# Reading a nanobody interface on acyl carrier protein

The surface this nanobody covers is a largely helical patch of a bacterial acyl carrier protein, where hydrophobic side chains sit among serines and glutamates. All structures and binding outcomes here come from computer prediction, and none has been measured in an experiment.

Target sequence: MSTTAVPATDIKASVKEYILTKFLPGEDPNMLEDTTPLITGGVLDSISTVELVSFLEEQYGVEFEAHEMSADYLDTLDQIAATVQSKSA

Starting nanobody: QVQLQESGGGLVQAGGSLRLSCVASGRLSSSTLSVWFRQAPGKERKFVAAILRRTTLAAESVKGRFTISRDNAKNTVHLQMNSLKPEDTAVYYCHSYDINTGESYWGKGTQVTVSS

In silico complex, binder last:
């Protein structure tokens, strides 16, 4: 399915695989749900947040501002997808 | 095979500025994540700032005072440190990590001492 905007489910699936592969190798994929707190829950630290944001910028052609690299925008898969969609419109 | 060398540390009075440099012996690529850490005596090593491509992030304790940047032509990462405080006193370490290969390297550190 191809649209002018990437579906949230596609973004969440891609980001989930990225996080599991890069930051949680060998962990049970079910530990990472759409609402699992990533930054406030300690899954992402400052360095992995930079990696994630760089991945999002490359994958979706978006650009993040410094204030957007925070739990207010990136703390769950749901939030990440919404943020990417808002910047892709 | 990549070696990192920090420089630019020293003794400075509170409120002053320093610019740290980290020169890589090998080529830095677009997949290289560069990080500055610092470690005060008896304390854990702490994140200061990171850069990957155009993406940068600084720790809250230094946000607005420290700026990380990268000069690809010179294979160098910089940390501009302004408005220095005595609590910034630490050994500052440069770290390089290739996000595709997982190769990582550490510099030997440079001492920064901020006197009141």
């Amino acid at each position: 399915m191809s649209t002018t905007a990437v579906p949230a489910t596609d973004i969440k699936a891609s980001v989930k695989e990225y996080i599991l592969t890069k930051f949680l190798p060998g962990e049970d994929p079910n530990m990472l749900e759409d609402t699992t707190p990533l930054i406030t829950g300690g899954v992402l630290d400052s360095i992995s947040t930079v990696e994630l944001v760089s991945f999002l910028e490359e994958q979706y052609g978006v650009e993040f501002e410094a204030h957007e690299m925070s739990a207010d925008y990136l703390d769950t898969l749901d939030q990440i997808a919404a943020t990417v969609q808002s910047k892709s419109a | 095979q990549v070696q990192l060398q920090e420089s630019g540390g020293g003794l400075v009075q509170a409120g002053g500025s320093l610019r740290l440099s980290c020169v890589a012996s090998g080529r830095l690529s677009s997949s290289t994540l560069s990080v500055w850490f610092r470690q005060a005596p008896g304390k854990e090593r702490k994140f200061v700032a990171a850069i990957l491509r155009r993406t940068t992030l600084a720790a809250e304790s230094v946000k607005g005072r420290f700026t990380i940047s990268r000069d690809n032509a010179k294979n160098t990462v910089h940390l501009q440190m302004n408005s220095l405080k005595p609590e910034d006193t630490a050994v500052y370490y440069c770290h390089s990590y290739d996000i595709n290969t997982g190769e990582s390297y550490w510099g030997k550190g440079t001492q920064v001492t901020v006197s009141s």

Residues are numbered sequentially along each chain, without an antibody numbering scheme. Every mutation is in the binder, and each mutant is compared with the parent sequence, the best design up to that point.

## 1. Position 57

How would you characterise the impact of tyrosine in place of Leu57 on the bound state?

The bound state is predicted to be strongly destabilised. Leucine, in CDR2, rests against the target's Ser46, Val50 and Met69, whereas the mutant cannot be placed reliably on the target. A rigid aromatic ring may fit this mostly hydrophobic spot poorly.

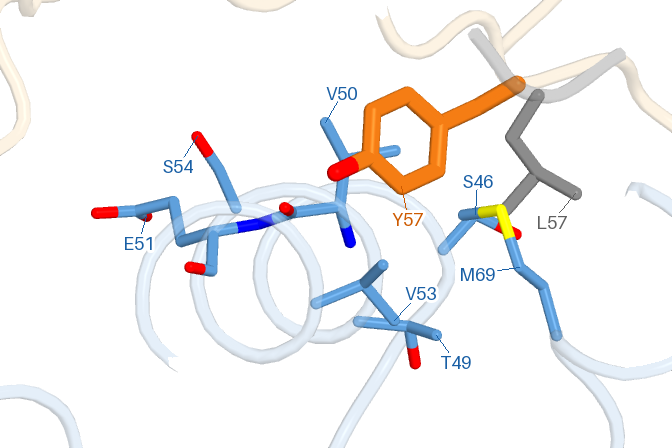
Tyrosine (orange) in place of Leu57 (gray), overlaid on the parent's pose, with target residues including Ser46, Val50 and Met69 in blue. In every panel, a dashed line is a polar contact in that particular model; some don't hold up in repeat predictions, and the text doesn't count them.

## 2. Position 54

Is binding preserved with tyrosine in place of Arg54?

No, predicted binding falls sharply. This CDR2 arginine forms a salt bridge with the target's Glu57 and a hydrogen bond to the backbone of its Val62. The mutant has no trustworthy bound structure, plausibly because tyrosine lacks the positive charge.

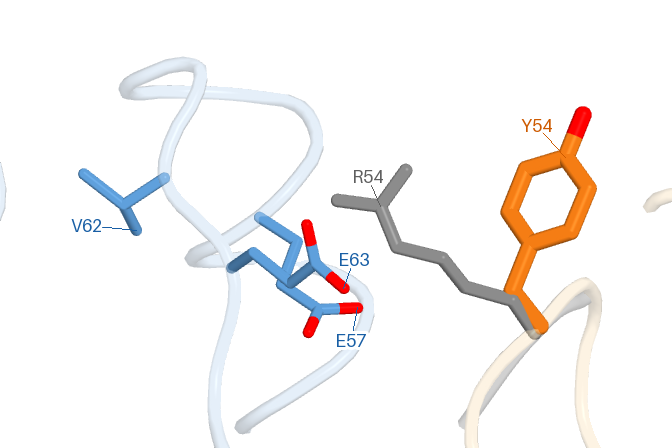
Tyrosine in place of Arg54, overlaid on the parent's pose, with the target's Glu57, Val62 and Glu63.

## 3. Position 53

Could threonine in place of Arg53 boost affinity?

No, it is expected to reduce binding greatly. Arg53, also in CDR2, hydrogen-bonds to the target's Ser54 and lies against its Glu58. Threonine is probably too short to do both, though the mutant's placement is too uncertain to tell.

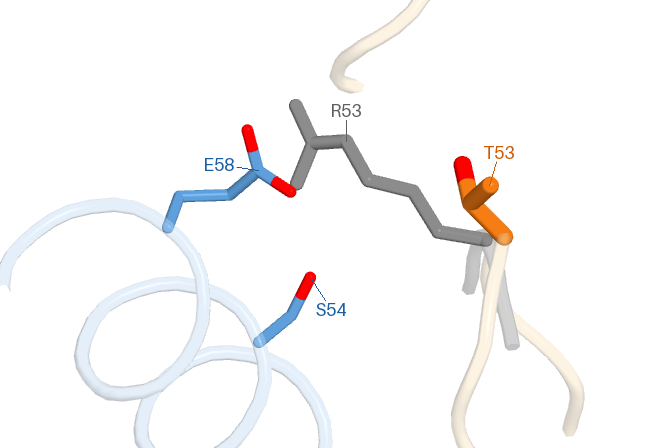
Threonine in place of Arg53, overlaid on the parent's pose, with the target's Ser54 and Glu58.

## 4. Position 97

Does phenylalanine in place of Tyr97 help or hurt?

It hurts badly in the prediction. This CDR3 tyrosine only grazes the target's Glu51, yet removing its hydroxyl leaves no dependable binding pose. So light a contact does not explain so large a loss.

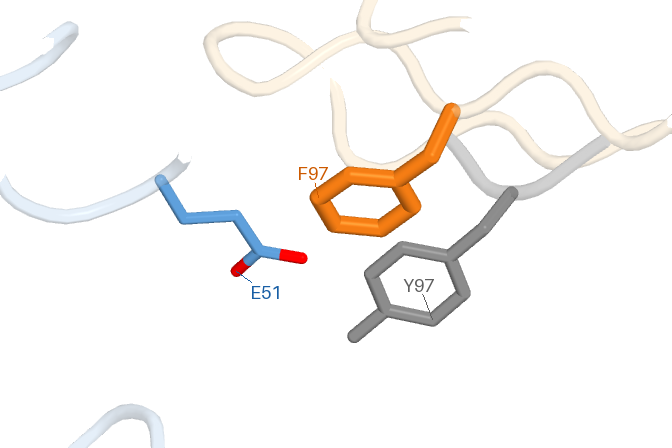
Phenylalanine in place of Tyr97, with the target's Glu51.

## 5. Position 56

Would the mutant with asparagine in place of Thr56 be preferred over the parent sequence?

Yes, it is predicted to bind far better, and it becomes the parent sequence. Either residue at this CDR2 position merely brushes the target's Met69. The gains appear nearby: the binder's Leu52 now meets the target's Glu51, and the binder's Thr55 meets the target's Ser54. Asparagine may act indirectly, by letting the loop settle differently.

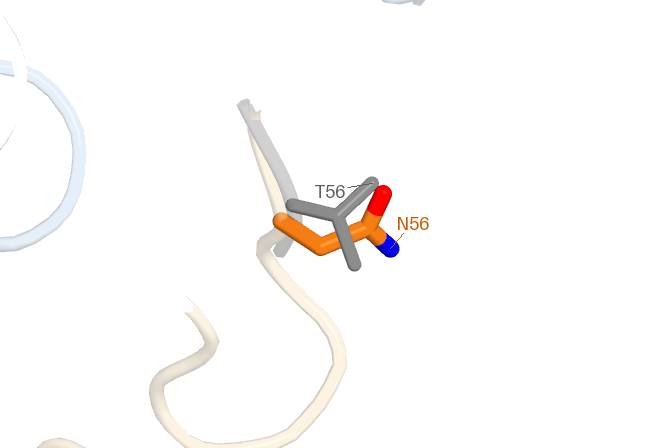
Asparagine in place of Thr56, with no target residue near enough to be drawn.

## 6. Position 57

With Asn56 present, how does tyrosine in place of Leu57 affect the bound state?

The modelled bound state is again strongly destabilised. This time tyrosine can be seen touching the same target residues as leucine: Ser46, Val50 and Met69. The contacts alone do not account for the loss, which may reflect a poorer fit of shape.

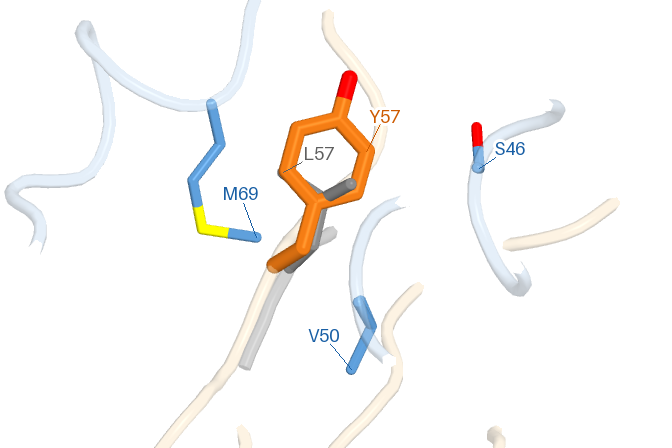
Tyrosine in place of Leu57, with the target's Ser46, Val50 and Met69.

## 7. Position 99

Does the mutant with tyrosine in place of Ile99 preserve binding?

No, computed binding is much reduced. Ile99, in CDR3, hydrogen-bonds through its backbone to the target's Lys22 and leans on its Glu51. Tyrosine swaps these roles, leaning on Lys22 and hydrogen-bonding to Glu51. The new bond apparently cannot make up for the original backbone bond and fit.

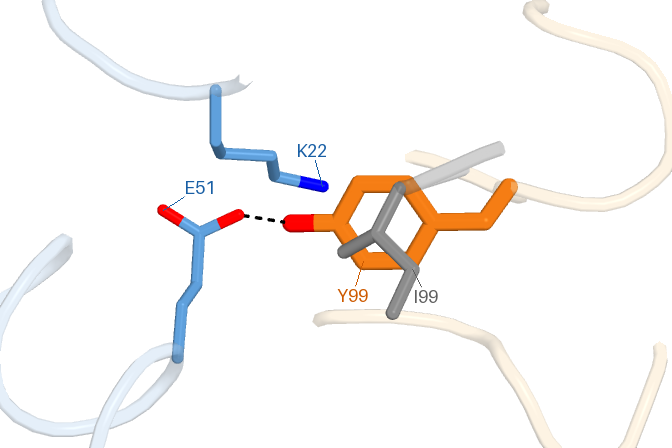
Tyrosine in place of Ile99, with the target's Lys22 and Glu51.

## 8. Position 54

Could serine in place of Arg54 strengthen binding?

No, it is predicted to weaken binding greatly. In the current parent, arginine hydrogen-bonds to the backbone of the target's Val62. The mutant finds no convincing pose, and serine probably lacks both the reach and the charge for this acidic edge of the site.

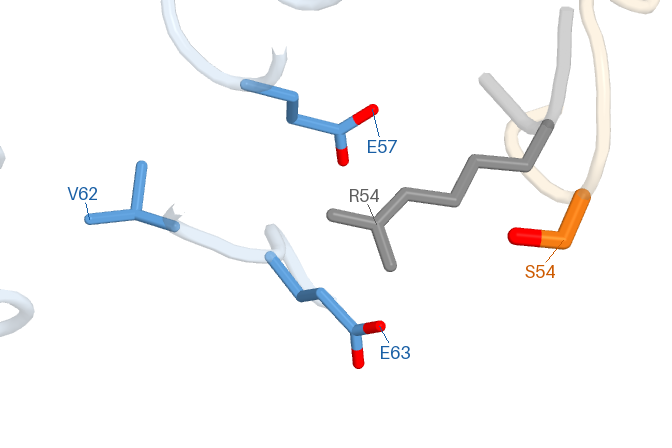
Serine in place of Arg54, with the target's Glu57, Val62 and Glu63.

## 9. Position 55

Does valine in place of Thr55 help or hurt?

It helps predicted binding, and the mutation is carried forward. This CDR2 threonine sits against the target's Val50, Val53, Ser54 and Met69 and hydrogen-bonds to its Glu57. Valine keeps all these neighbours, trading the hydrogen bond for packing, and the binder's Arg54 also comes to rest on that glutamate. Exchanging a hydroxyl for a methyl group likely suits the mostly nonpolar surroundings.

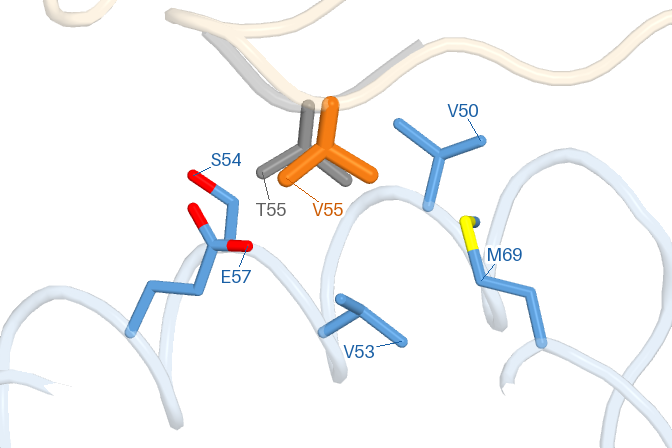
Valine in place of Thr55, with the target's Val50, Val53, Ser54, Glu57 and Met69.

## 10. Position 99

Would glycine in place of Ile99 be preferred for engaging the target?

No, the parent sequence is expected to bind far better, and the mutant's pose is unreliable. Glycine has no side chain to lay against the target's Glu51, and its flexibility may loosen the backbone that bonds to the target's Lys22. Together with the tyrosine result, this suggests a need for moderate bulk.

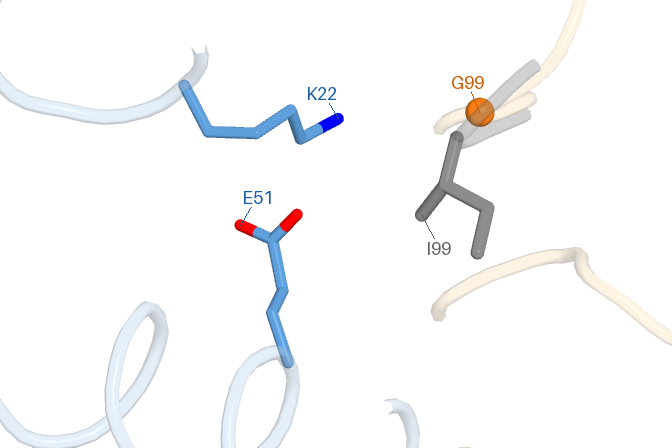
Glycine in place of Ile99, overlaid on the parent's pose, with the target's Lys22 and Glu51.

## 11. Position 52

What does isoleucine in place of Leu52 do to the bound state?

The bound state is predicted to be destabilised. Leucine, in CDR2, lies against the target's Glu51 and Ser54, while isoleucine only skims its Val50 and Ser54. The binder's Leu57 also loses touch with the target's Met69. Branching closer to the backbone may disturb how the loop sits.

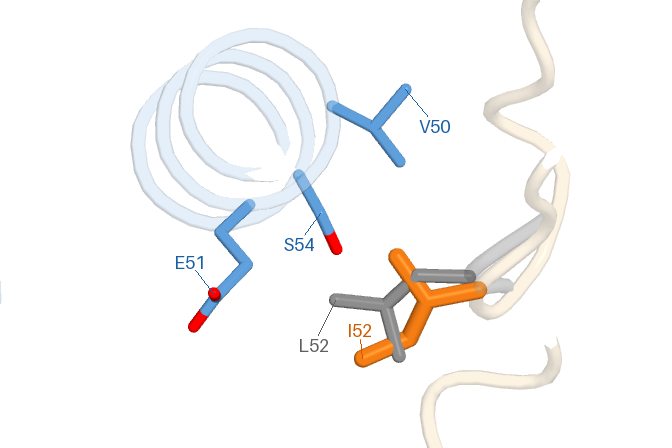
Isoleucine in place of Leu52, with the target's Val50, Glu51 and Ser54.

## 12. Position 97

Now that the parent carries Val55 and Asn56, is binding preserved with phenylalanine in place of Tyr97?

No, modelled binding again drops steeply. Both rings make only glancing contact with the target's Glu51, so the contacts leave the result unexplained. A wholly nonpolar ring may be a poor neighbour for a carboxylate.

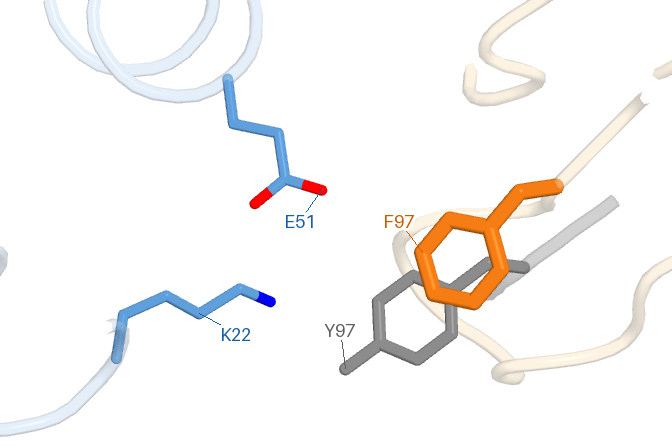
Phenylalanine in place of Tyr97, with the target's Lys22 and Glu51.

## 13. Position 33

Could phenylalanine in place of Leu33 raise affinity?

No, predicted affinity is much lower. This CDR1 leucine touches the target's Ile47 and Glu51. Phenylalanine keeps Ile47 but exchanges Glu51 for Val50. Although that sounds like a better hydrophobic match, the ring may be too large for the space.

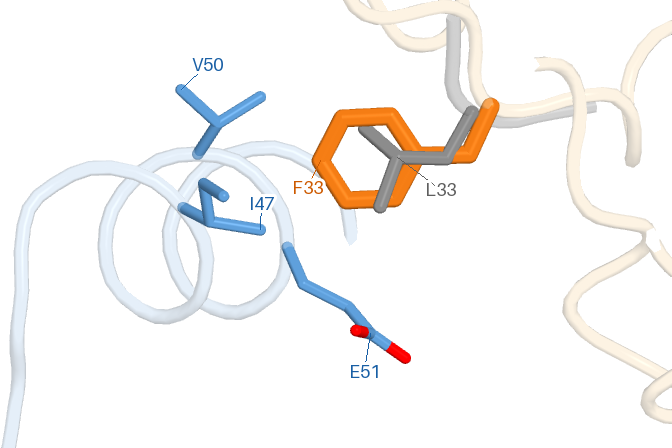
Phenylalanine in place of Leu33, with the target's Ile47, Val50 and Glu51.

## 14. Position 54

Does histidine in place of Arg54 help or hurt?

It hurts predicted binding. In this parent, arginine lies along the target's Glu57 and Glu63, forms a salt bridge with Glu57 and hydrogen-bonds to the target's Phe64 backbone. Histidine hardly reaches Glu57, and the binder's Leu57 loses the target's Met69. Like tyrosine and serine, mostly neutral histidine seems unable to stand in for a long, positive side chain.

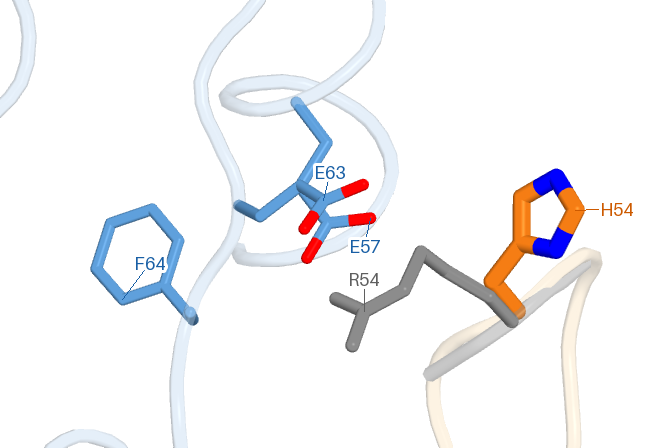
Histidine in place of Arg54, with the target's Glu57, Glu63 and Phe64.

## 15. Position 33

Would the mutant with tryptophan in place of Leu33 be favored over the parent sequence?

No, the parent is computed to bind far better. Leucine fits against the target's Ile47 and Glu51, but no credible complex emerges with tryptophan. As with phenylalanine, crowding is a reasonable inference.

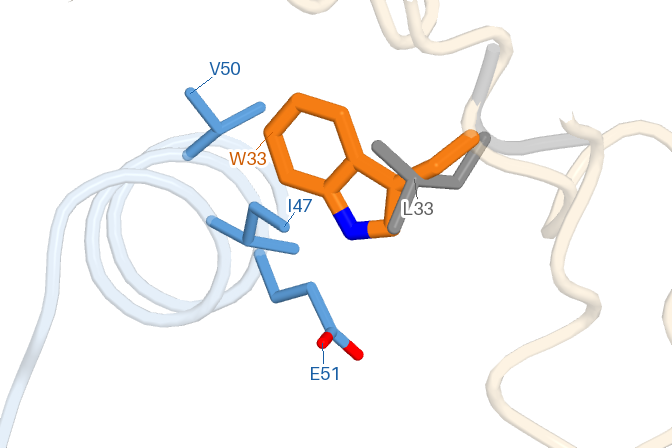
Tryptophan in place of Leu33, overlaid on the parent's pose, with the target's Ile47, Val50 and Glu51.

## 16. Position 97

How would you describe the effect of arginine in place of Tyr97 on the bound state?

The bound state is predicted to be stabilised, and this mutant becomes the parent sequence. Where tyrosine just brushes the target's Glu51, arginine forms a salt bridge with it. The preference for arginine over tyrosine, and tyrosine over phenylalanine, suggests that this glutamate favors a polar partner, especially a positive one.

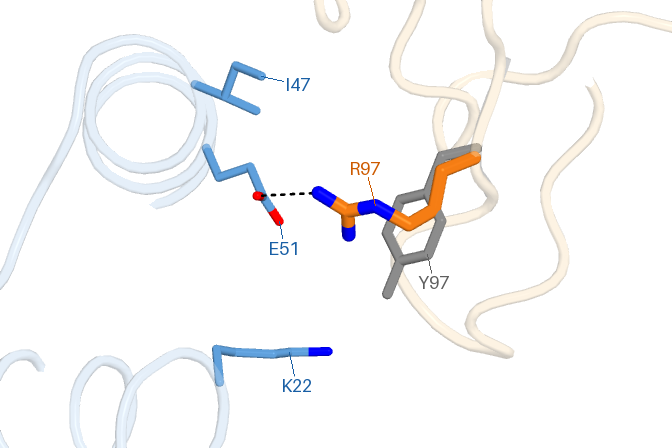
Arginine in place of Tyr97, with the target's Lys22, Ile47 and Glu51.

## 17. Position 53

Is binding preserved with glycine in place of Arg53?

No, it is predicted to be reduced. Arginine's hydrogen bond to the target's Ser54 and its contact with the target's Glu58 disappear, and glycine makes no lasting contact of its own. The binder's Val55 also slips off the target's Glu57. As with threonine, lost reach is a likely cause.

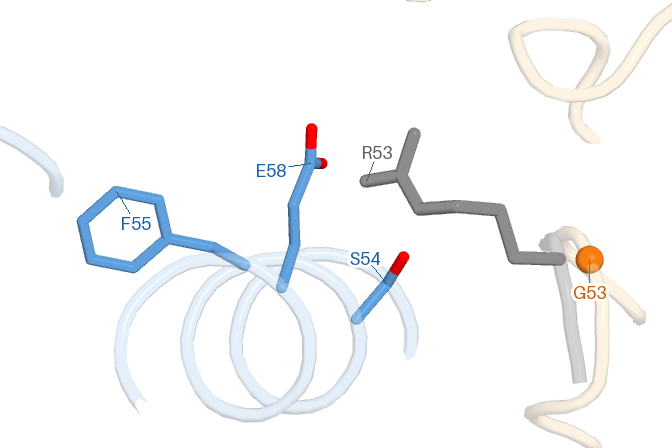
Glycine in place of Arg53, with the target's Ser54, Phe55 and Glu58.

## What this target wants from a binder

The best design overall carries valine in place of Thr55, asparagine in place of Thr56 and arginine in place of Tyr97. It is predicted to bind far better than the starting nanobody, with a confidently modelled interface.

Final nanobody: QVQLQESGGGLVQAGGSLRLSCVASGRLSSSTLSVWFRQAPGKERKFVAAILRRVNLAAESVKGRFTISRDNAKNTVHLQMNSLKPEDTAVYYCHSRDINTGESYWGKGTQVTVSS

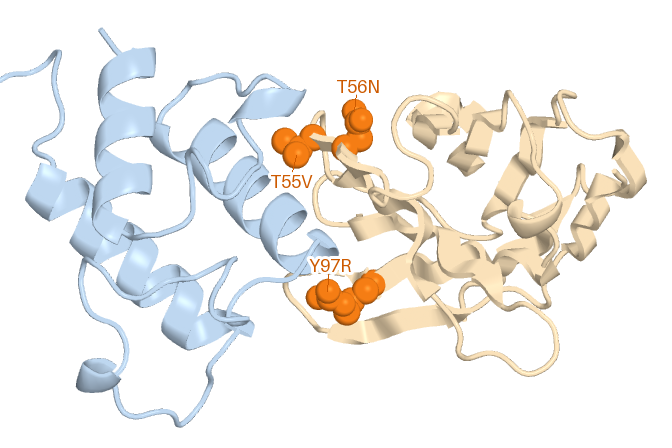
The whole final complex, with the target in pale blue, the binder in pale orange and side chains that differ from the start as orange spheres.

The predictions favor aliphatic side chains over the target's hydrophobic centre. The binder's Val55 and Leu57 cover the target's Val50 and Met69, while its Leu33, Leu52 and Ile99 gather around the target's Glu51, with the Ile99 backbone bonding to the target's Lys22. The binder's framework Phe37 and Phe47, with Val35 of CDR1, cover the target's Ile47, though these positions are untested.

At the surrounding glutamates, the predictions favor long, positive side chains: the binder's Arg97 for the target's Glu51, Arg54 for its Glu57 and Glu63, and Arg53 for its Glu58 and neighbouring Ser54. They also favor asparagine at binder position 56, apparently for its effect on the loop.

In the binder, the predictions argue against aromatic replacements at 33, 57 and 99, phenylalanine at 97, isoleucine at 52, glycine at 99, and giving up the arginine at 53 or 54.